Designing a minibinder against segregation and condensation protein B

The target is segregation and condensation protein B from Eubacteriales: MLDQKTIEGIIEAMLFVHGDPLPLSKICEAIGMDESSVYAILESMMKKYSASDRGIQLRKIKDSYQFCTKQEYASYVSKIYVKHISQTLSNAAFETLAIIAYNEPVTKATIEQIRGVSSDSSVTKLLERNLIREAGKLDAPGRPVLYETTEEFLRCFGLSSLDELPPVDTLLNADKK

The starting binder has 63 residues: MTPEEFYAEYLRRRYDAAERRVEELAARLRDGPSPETLRELGIALKELRARREAYRLDEFARR

Here is the predicted structure of the unmutated complex.
């Protein structure tokens, strides 16, 4: 029979390695414990990390759990990602990334329609850098691949979710009085 | 130069300016990714698409 400190260590290791939100049901299956028991341990862990002077926290997203950095340190964390990304991506790659972020999920054909030029190399580079990923196939002739941004993109821009992107605002163009 | 040629040059200049704006914003992102600069780039890409379309429509109409 495992004690609570050992179970917490197992959960911590799984969340650290997984990176993405991990469903409660998957944690329960891996440990061999019931959901109410694991839920109570996770809630206890959330309180411990929330009160900690550490740079990470445990957050709940619907029925899943994830380690993330505390929002108060986002500007410092993004400096590491900004420096690495800005030194390796071309202007074309940033154009493509902006299109995907504001139109996801989106096909390469649509990206090219907006850009007016081929985007094969830009899409390939963004995939290699894990800033975008395949989000399935469009239900249309040829079944073209759909693309979306990733958690790495969010970390690079210091965002917790895509909803934090400033909305595309046309007031600057409409404010003529 | 004809009036049609002056208008075509006007549209080309606007198209070129939109391209330069996109290049400037992409370069700004390379210097420092930010959500606000990403938004400005999204807007600039919409404008570039509109200016490209206007230029291309005029070009075809003159043939």
């Amino acid at each position: 029979m495992l004690d609570q400190k050992t179970i917490e260590g197992i959960i911590e290791a799984m969340l650290f390695v997984h990176g993405d939100p991990l469903p409660l049901s998957k944690i329960c299956e891996a440990i061999g414990m019931d959901e109410s028991s694991v839920y109570a341990i996770l809630e206890s862990m959330m309180k411990k990390y929330s009160a900690s002077d550490r740079g990470i926290q445990l957050r709940k997203i619907k029925d899943s759990y994830q380690f993330c950095t505390k929002q108060e340190y986002a500007s410092y964390v993004s400096k590491i990602y900004v420096k690495h990304i800005s030194q390796t991506l071309s202007n074309a790659a940033f154009e493509t990334l902006a299109i995907i972020a504001y139109n996801e999920p989106v096909t390469k054909a649509t990206i090219e329609q907006i850009r007016g030029v081929s985007s094969d190399s830009s899409v390939t580079k963004l995939l290699e850098r894990n800033l975008i990923r395949e989000a399935g196939k469009l239900d249309a002739p040829g079944r073209p691949v759909l693309y979306e941004t990733t958690e790495e993109f969010l970390r690079c821009f210091g965002l917790s979710s895509l909803d934090e992107l400033p909305p595309v605002d046309t007031l600057l163009n409409a404010d003529k009085k | 130069m004809t009036p049609e040629e002056f208008y075509a040059e006007y549209l080309r200049r606007r198209y070129d300016a939109a391209e330069r704006r996109v290049e400037e914003l992409a370069a700004r992102l390379r210097d420092g990714p930010s959500p606000e600069t990403l938004r400005e780039l999204g807007i600039a890409l919409k404008e570039l698409r509109a200016r490209r379309e206007a230029y291309r429509l005029d070009e075809f109409a003159r043939r």

The site is largely helical, with hydrophobic target residues such as Phe94, Ala98, Ile99, Phe153 and Phe157 alongside polar Asn91, Glu95 and Gln113. The binder meets it with two helices and their connecting loop. All structures and binding effects here are computed, not measured. Mutations are always in the binder, and each design is compared with the template, the best design so far.

Problem. What does Arg49Glu, a charge reversal in the second helix, do?

Solution. Predicted affinity rises. Arginine rests against target Gln113 and Ile114; glutamate keeps the Ile114 contact and hydrogen-bonds to Gln113. A carboxylate is a good acceptor for a glutamine amide, which may explain the gain. This design becomes the template.

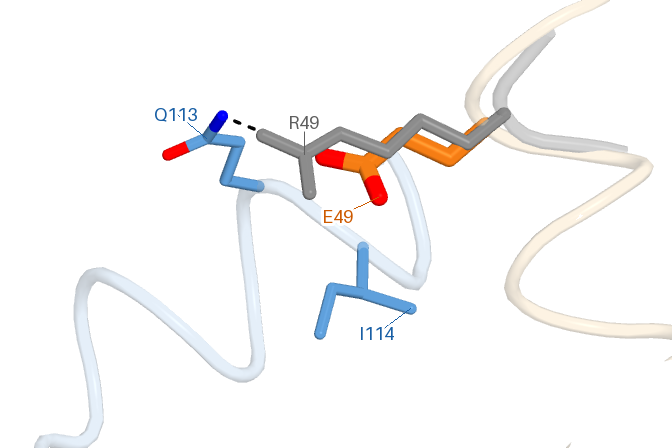
Arg49Glu with target Gln113 and Ile114, showing the old side chain in gray, the new in orange and the target in blue. Each close-up shows one of several predicted models, with close polar atoms joined by dashes; the discussion ignores those that don't recur across predictions.

Problem. How do Leu29Ala, Leu41Tyr and Lys46Tyr fare together?

Solution. Predicted affinity falls sharply, and no reliable complex emerges. In the template, both leucines touch target Phe94, one from each helix, while Leu41 also meets Ala98 and Lys46 meets Leu172. Shrinking one leucine and enlarging the other may spoil the fit, though no single mutation can be blamed.

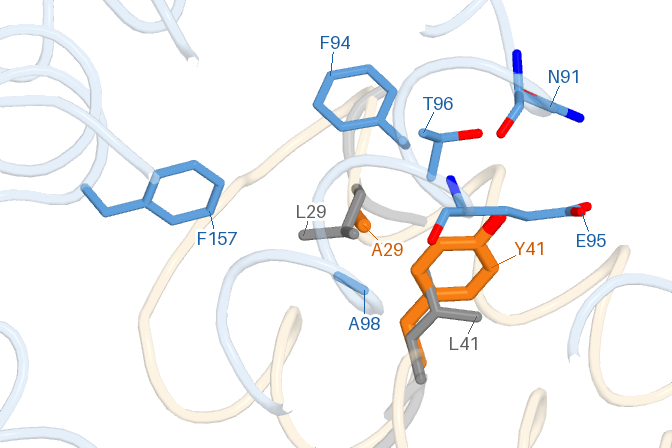
Leu41Tyr and Leu29Ala overlaid on the template's pose, near target Phe94, Ala98 and Phe157.

Problem. What follows from Leu45Tyr, midway along the second helix?

Solution. The design is expected to be a much weaker binder. Leu45 lies against target Glu95 and Ile99, whereas the tyrosine version cannot be placed with confidence. The rigid ring is probably too large for this space.

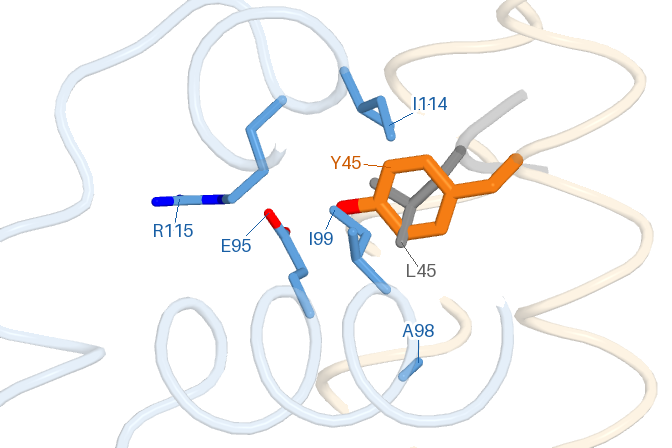
Leu45Tyr with target Glu95, Ala98 and Ile99.

Problem. Farther along that helix, what is the effect of Arg52Thr?

Solution. There is a large fall in predicted affinity. Arg52 hydrogen-bonds to the backbone of target Gln113 and Ile114, and with threonine the binding mode becomes uncertain. Arginine offers donors to backbone carbonyls from the end of a long chain, a reach threonine lacks.

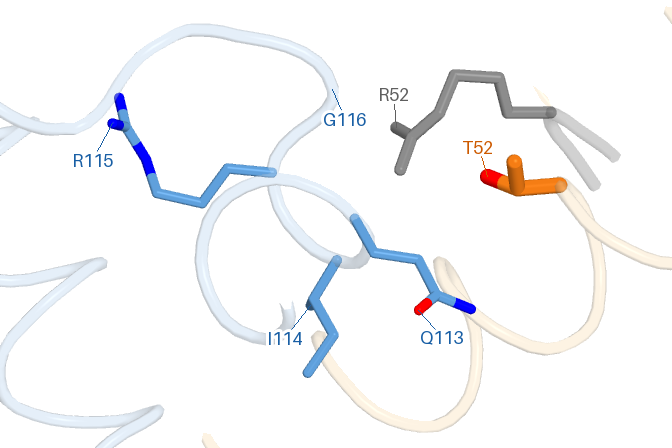
Arg52Thr with target Gln113, Ile114 and Arg115.

Problem. Around the loop, what comes of Leu29Gly, Arg30Gly and Pro33Val?

Solution. Predicted affinity drops steeply, leaving no dependable pose. The template's Leu29 and Arg30 both meet target Phe94, Arg30 hydrogen-bonds to Ser86 and Leu89, and Pro33 sits against Val82 and Phe157. Glycines remove side chains and loosen helices, so both packing and shape may suffer.

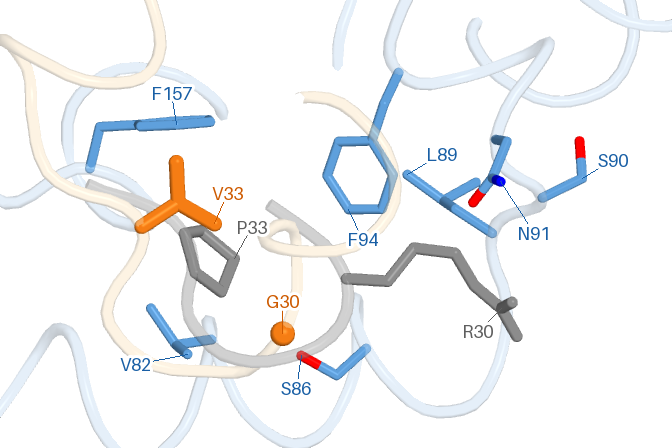
Pro33Val and Arg30Gly overlaid on the template's pose, near target Val82, Leu89 and Phe94.

Problem. What happens with Arg30Tyr, Arg39Lys and Leu45Lys?

Solution. A much weaker binder is expected, with no clear placement. The mutations replace Arg30, bonded to the target's Leu89 backbone, Arg39, beside Pro166 and Leu171, and Leu45, beside Glu95 and Ile99. Losing that bond or putting a charge against Ile99 could each be costly.

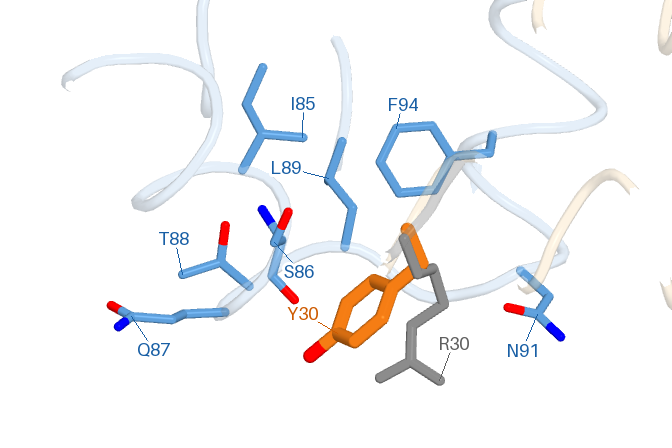
Arg30Tyr overlaid on the template's pose, near target Leu89, Asn91 and Phe94.

Problem. How does the binder respond to Pro33Ser alone?

Solution. Its predicted affinity falls a long way. Proline presents a nonpolar ring to target Val82 and Phe157, while the serine design finds no convincing pose. Small, polar serine likely supplies neither that packing nor proline's restraint on the loop.

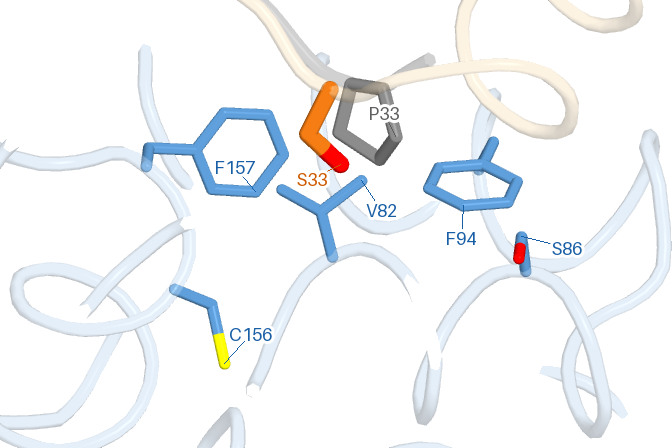
Pro33Ser with target Val82 and Phe157.

Problem. Where do Glu23Tyr, Leu38Phe and Glu49Lys lead?

Solution. This design is expected to bind far more weakly, and its contacts cannot be trusted. In the template, Glu23 only grazes target Asn91, but Leu38 nestles among Ala98, Phe153 and Phe157, and Glu49 bonds to Gln113. Crowding at position 38 and loss of the acceptor at 49 are both plausible causes.

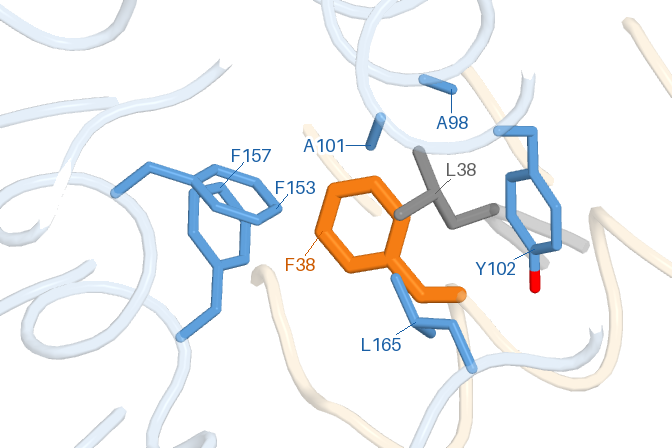
Leu38Phe with target Ala98, Phe153 and Phe157.

Problem. What does Arg52Gln do?

Solution. Predicted affinity falls greatly. Arginine's bonds to the backbone of target Gln113 and Ile114 give way to an uncertain complex. Glutamine can donate hydrogen bonds but, like threonine, is shorter and neutral, suggesting that polarity alone is not enough.

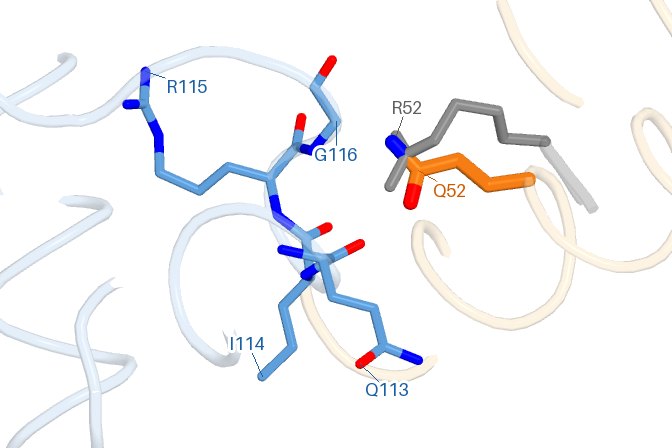
Arg52Gln with target Gln113, Ile114 and Arg115.

Problem. At the end of the first helix, how does Asp31Glu fare?

Solution. It is expected to give a stronger binder. Aspartate has no lasting target contact, and glutamate, one methylene longer, just brushes target Ser86. So faint a contact hardly explains the gain; glutamate's greater preference for helices may contribute. Glu31 joins Glu49 in the template.

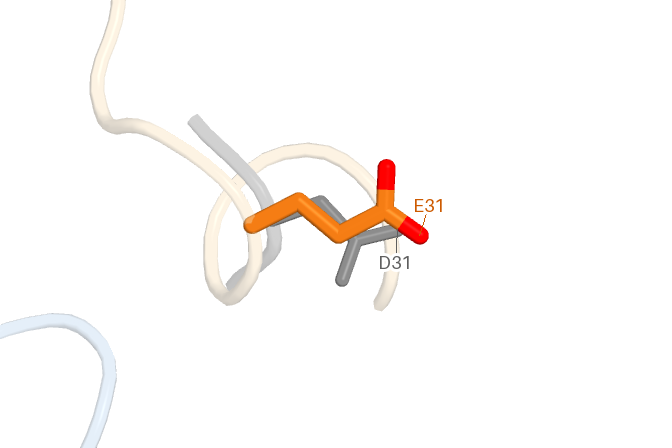
Asp31Glu, with no target residue near enough to draw.

Problem. What is the result of Glu23Leu, Arg30Leu and Arg52Phe?

Solution. Predicted affinity plunges, and the binder has no settled position. Glu23 is marginal in the template, but Arg30 bonds to the target backbone at Leu89, and Arg52 at Gln113, Ile114 and Arg115. Hydrocarbon side chains cannot make these bonds, which probably contributes.

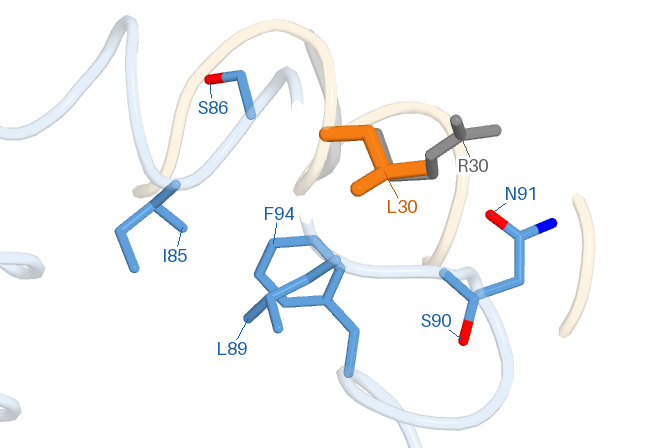
Arg30Leu overlaid on the template's pose, near target Leu89, Asn91 and Phe94.

Problem. What about Glu47Pro in the second helix?

Solution. The expected result is a far weaker binder. Glu47 scarcely reaches target Asp175, yet the proline design has no credible pose. Proline lacks the backbone hydrogen a helix needs, so it likely distorts the stretch carrying binder Leu45 and Arg52.

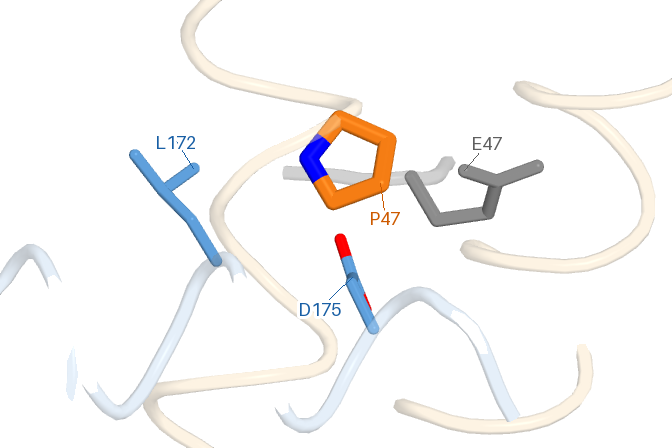
Glu47Pro with target Leu172 and Asp175.

Problem. How do Val22Thr, Arg30Glu and Glu47Asp act together?

Solution. Predicted affinity falls heavily. Val22's packing on target Glu95 fades to a light touch, and position 47 loses its faint contact with Asp175. Glu30 skims the target without arginine's hydrogen bonds, and binder Arg52 loses its bond to Gln113. A carboxylate cannot donate to the Leu89 carbonyl, which may be part of the cause.

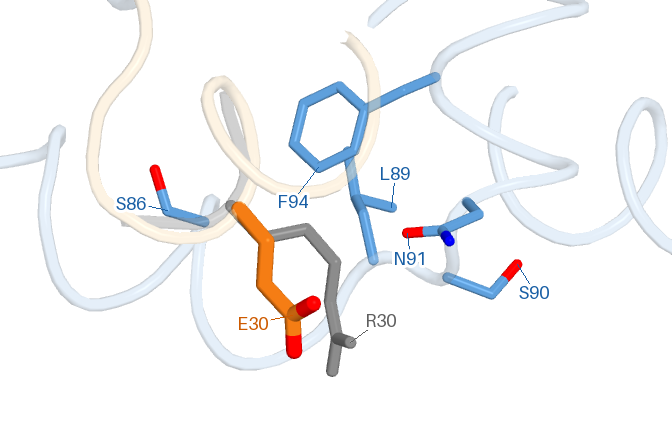
Arg30Glu with target Ser86, Leu89, Asn91 and Phe94.

Problem. What comes of Tyr15Trp, Ala27Ser and Gly42Ala?

Solution. Predicted affinity rises sharply. Ser27 hydrogen-bonds to target Asn91, which alanine only grazes. Ala42 rests on target Tyr102, whereas glycine merely brushes Ala98. Position 15 makes no lasting contact either way. Elsewhere, binder Leu41, Ile43 and Lys46 gain packing on Glu95, Val168 and Ile114, respectively. An added hydroxyl and a helix-favoring methyl may improve the fit without crowding it, though their shares cannot be separated. All three mutations enter the template.

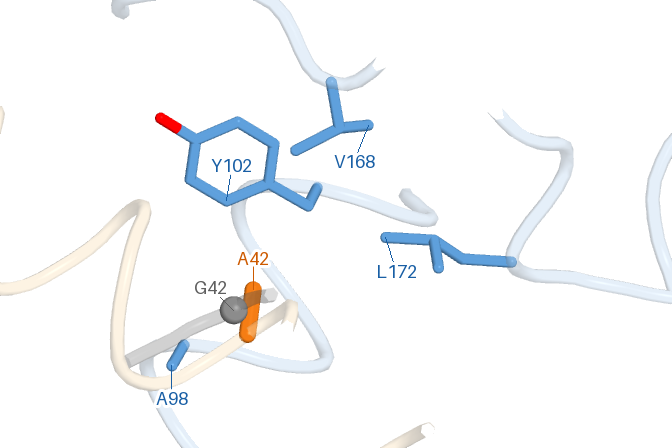
Gly42Ala with target Ala98, Tyr102 and Val168.

Problem. What follows from Glu23Asp, Arg30Lys and Glu36Leu?

Solution. Predicted affinity is about level, and the template stays. Lys30 keeps contact with target Phe94 and trades the Leu89 backbone bond for a bond to Asn91. Leu36 turns a glancing contact with Pro166 into packing, while position 23 goes from grazing Asn91 to lying near the like charge of Glu95. Gains and losses may cancel, or all may be small.

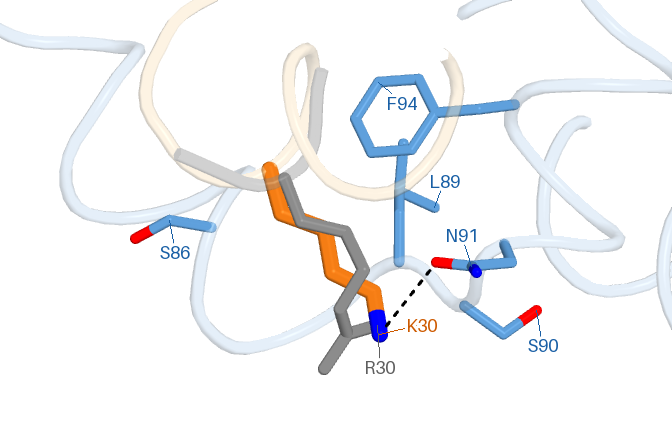
Arg30Lys with target Leu89, Ser90, Asn91 and Phe94.

Problem. Near the start of the second helix, what does Glu36Phe do?

Solution. It leaves predicted affinity essentially unchanged and is not kept. The ring lies against target Pro166, which glutamate hardly reaches, and binder Ile43 gains contact with Leu171. Extra packing here seems to add little.

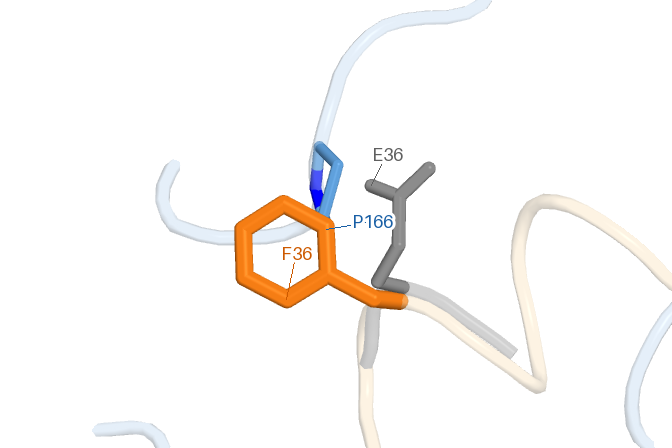
Glu36Phe with target Pro166.

Problem. How does a design with Ala26Arg, Pro33Val and Leu41Tyr fare?

Solution. It is expected to be a much weaker binder, with no well-defined complex. In the template, Ala26 meets target Asn91, Pro33 meets Val82, Ile85 and Phe157, and Leu41 meets Phe94, Glu95 and Ala98. Added bulk at 26 and 41 may clash, and valine may reshape the loop.

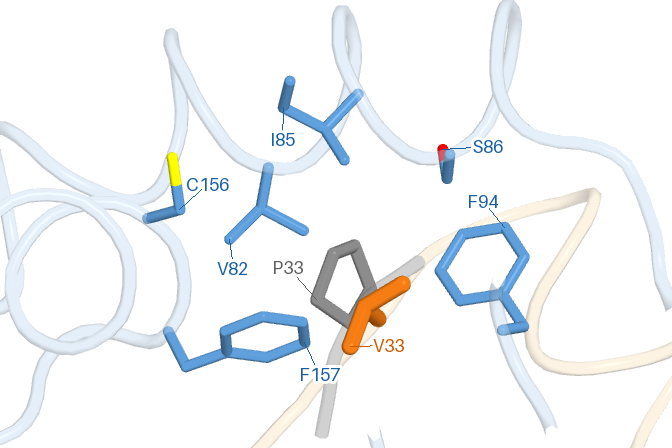
Pro33Val with target Val82, Ile85 and Phe157.

Problem. What is the effect of Leu29Phe, Leu41Asn and Arg52Glu?

Solution. Predicted affinity falls steeply, and the pose is unresolved. Both leucines that lie against target Phe94 are replaced, one by a larger ring and one by a polar amide. Glutamate also cannot reproduce arginine's bonds to the target backbone from Gln113 to Arg115. Any of these could be responsible.

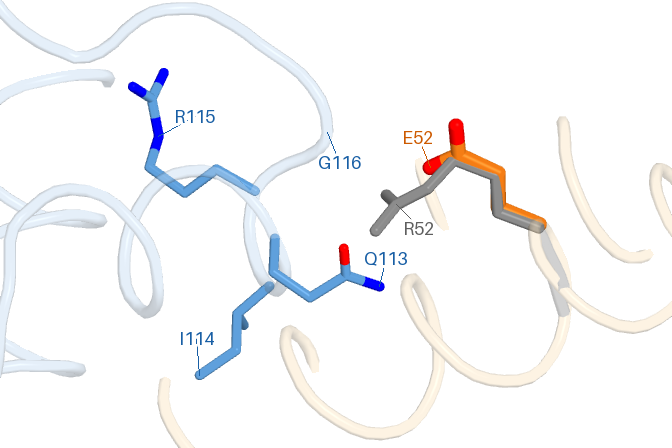
Arg52Glu overlaid on the template's pose, near target Gln113, Ile114 and Arg115.

Problem. What happens with Ala42Leu, Leu45Met and Glu49Val?

Solution. A far weaker binder is expected. Leu42 still meets target Tyr102 and Met45 still meets Glu95 and Ile99, but Val49 keeps only a trace of the Ile114 contact. The binder shifts, losing the Ser27 bond to Asn91 and the packing of Leu41 on Glu95 and Lys46 on Ile114. Bulk at position 42 may displace it, though this is not tested alone.

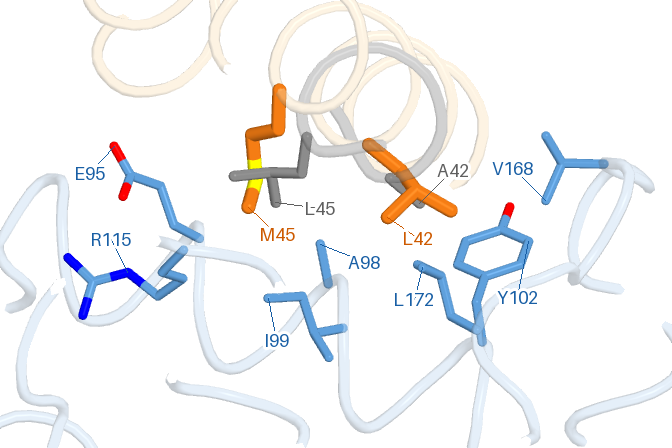
Leu45Met and Ala42Leu with target Glu95, Ile99 and Tyr102.

The best design carries Tyr15Trp, Ala27Ser, Asp31Glu, Gly42Ala and Arg49Glu. Its interface is modelled with confidence, and its predicted affinity is far above that of the start.

Its sequence is: MTPEEFYAEYLRRRWDAAERRVEELASRLREGPSPETLRELAIALKELEARREAYRLDEFARR

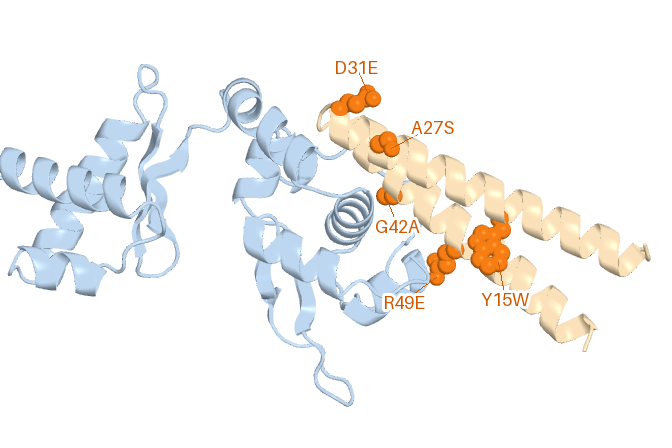
The final complex, with the target in pale blue, the binder in pale orange and side chains that differ from the start as orange spheres.

What, then, does this target want? The predictions favor a core of binder leucines at 29, 38, 41 and 45, covering target Phe94, Ala98, Ile99, Phe153 and Phe157, with Pro33 in the loop against Val82 and Ile85. Single mutations support Leu45 and Pro33; the case for the other leucines rests on contacts and combined mutations.

Around that core, they favor long, positively charged hydrogen-bond donors: arginine at 52 for the target backbone from Gln113 to Arg115, and arginine, or perhaps lysine, at 30. Small residues suit 27 and 42, with serine facing Asn91 and alanine facing Tyr102, although these arrive together with Trp15. Glutamate is preferred at 31, for reasons the contacts leave open, and at 49, where the final model retains packing on Ile114 but not the bond to Gln113.

The predictions argue against aromatic rings in place of the core leucines, replacing Pro33 or Arg52, and putting proline in the middle of the second helix. They show no clear reward for more hydrophobic surface at position 36.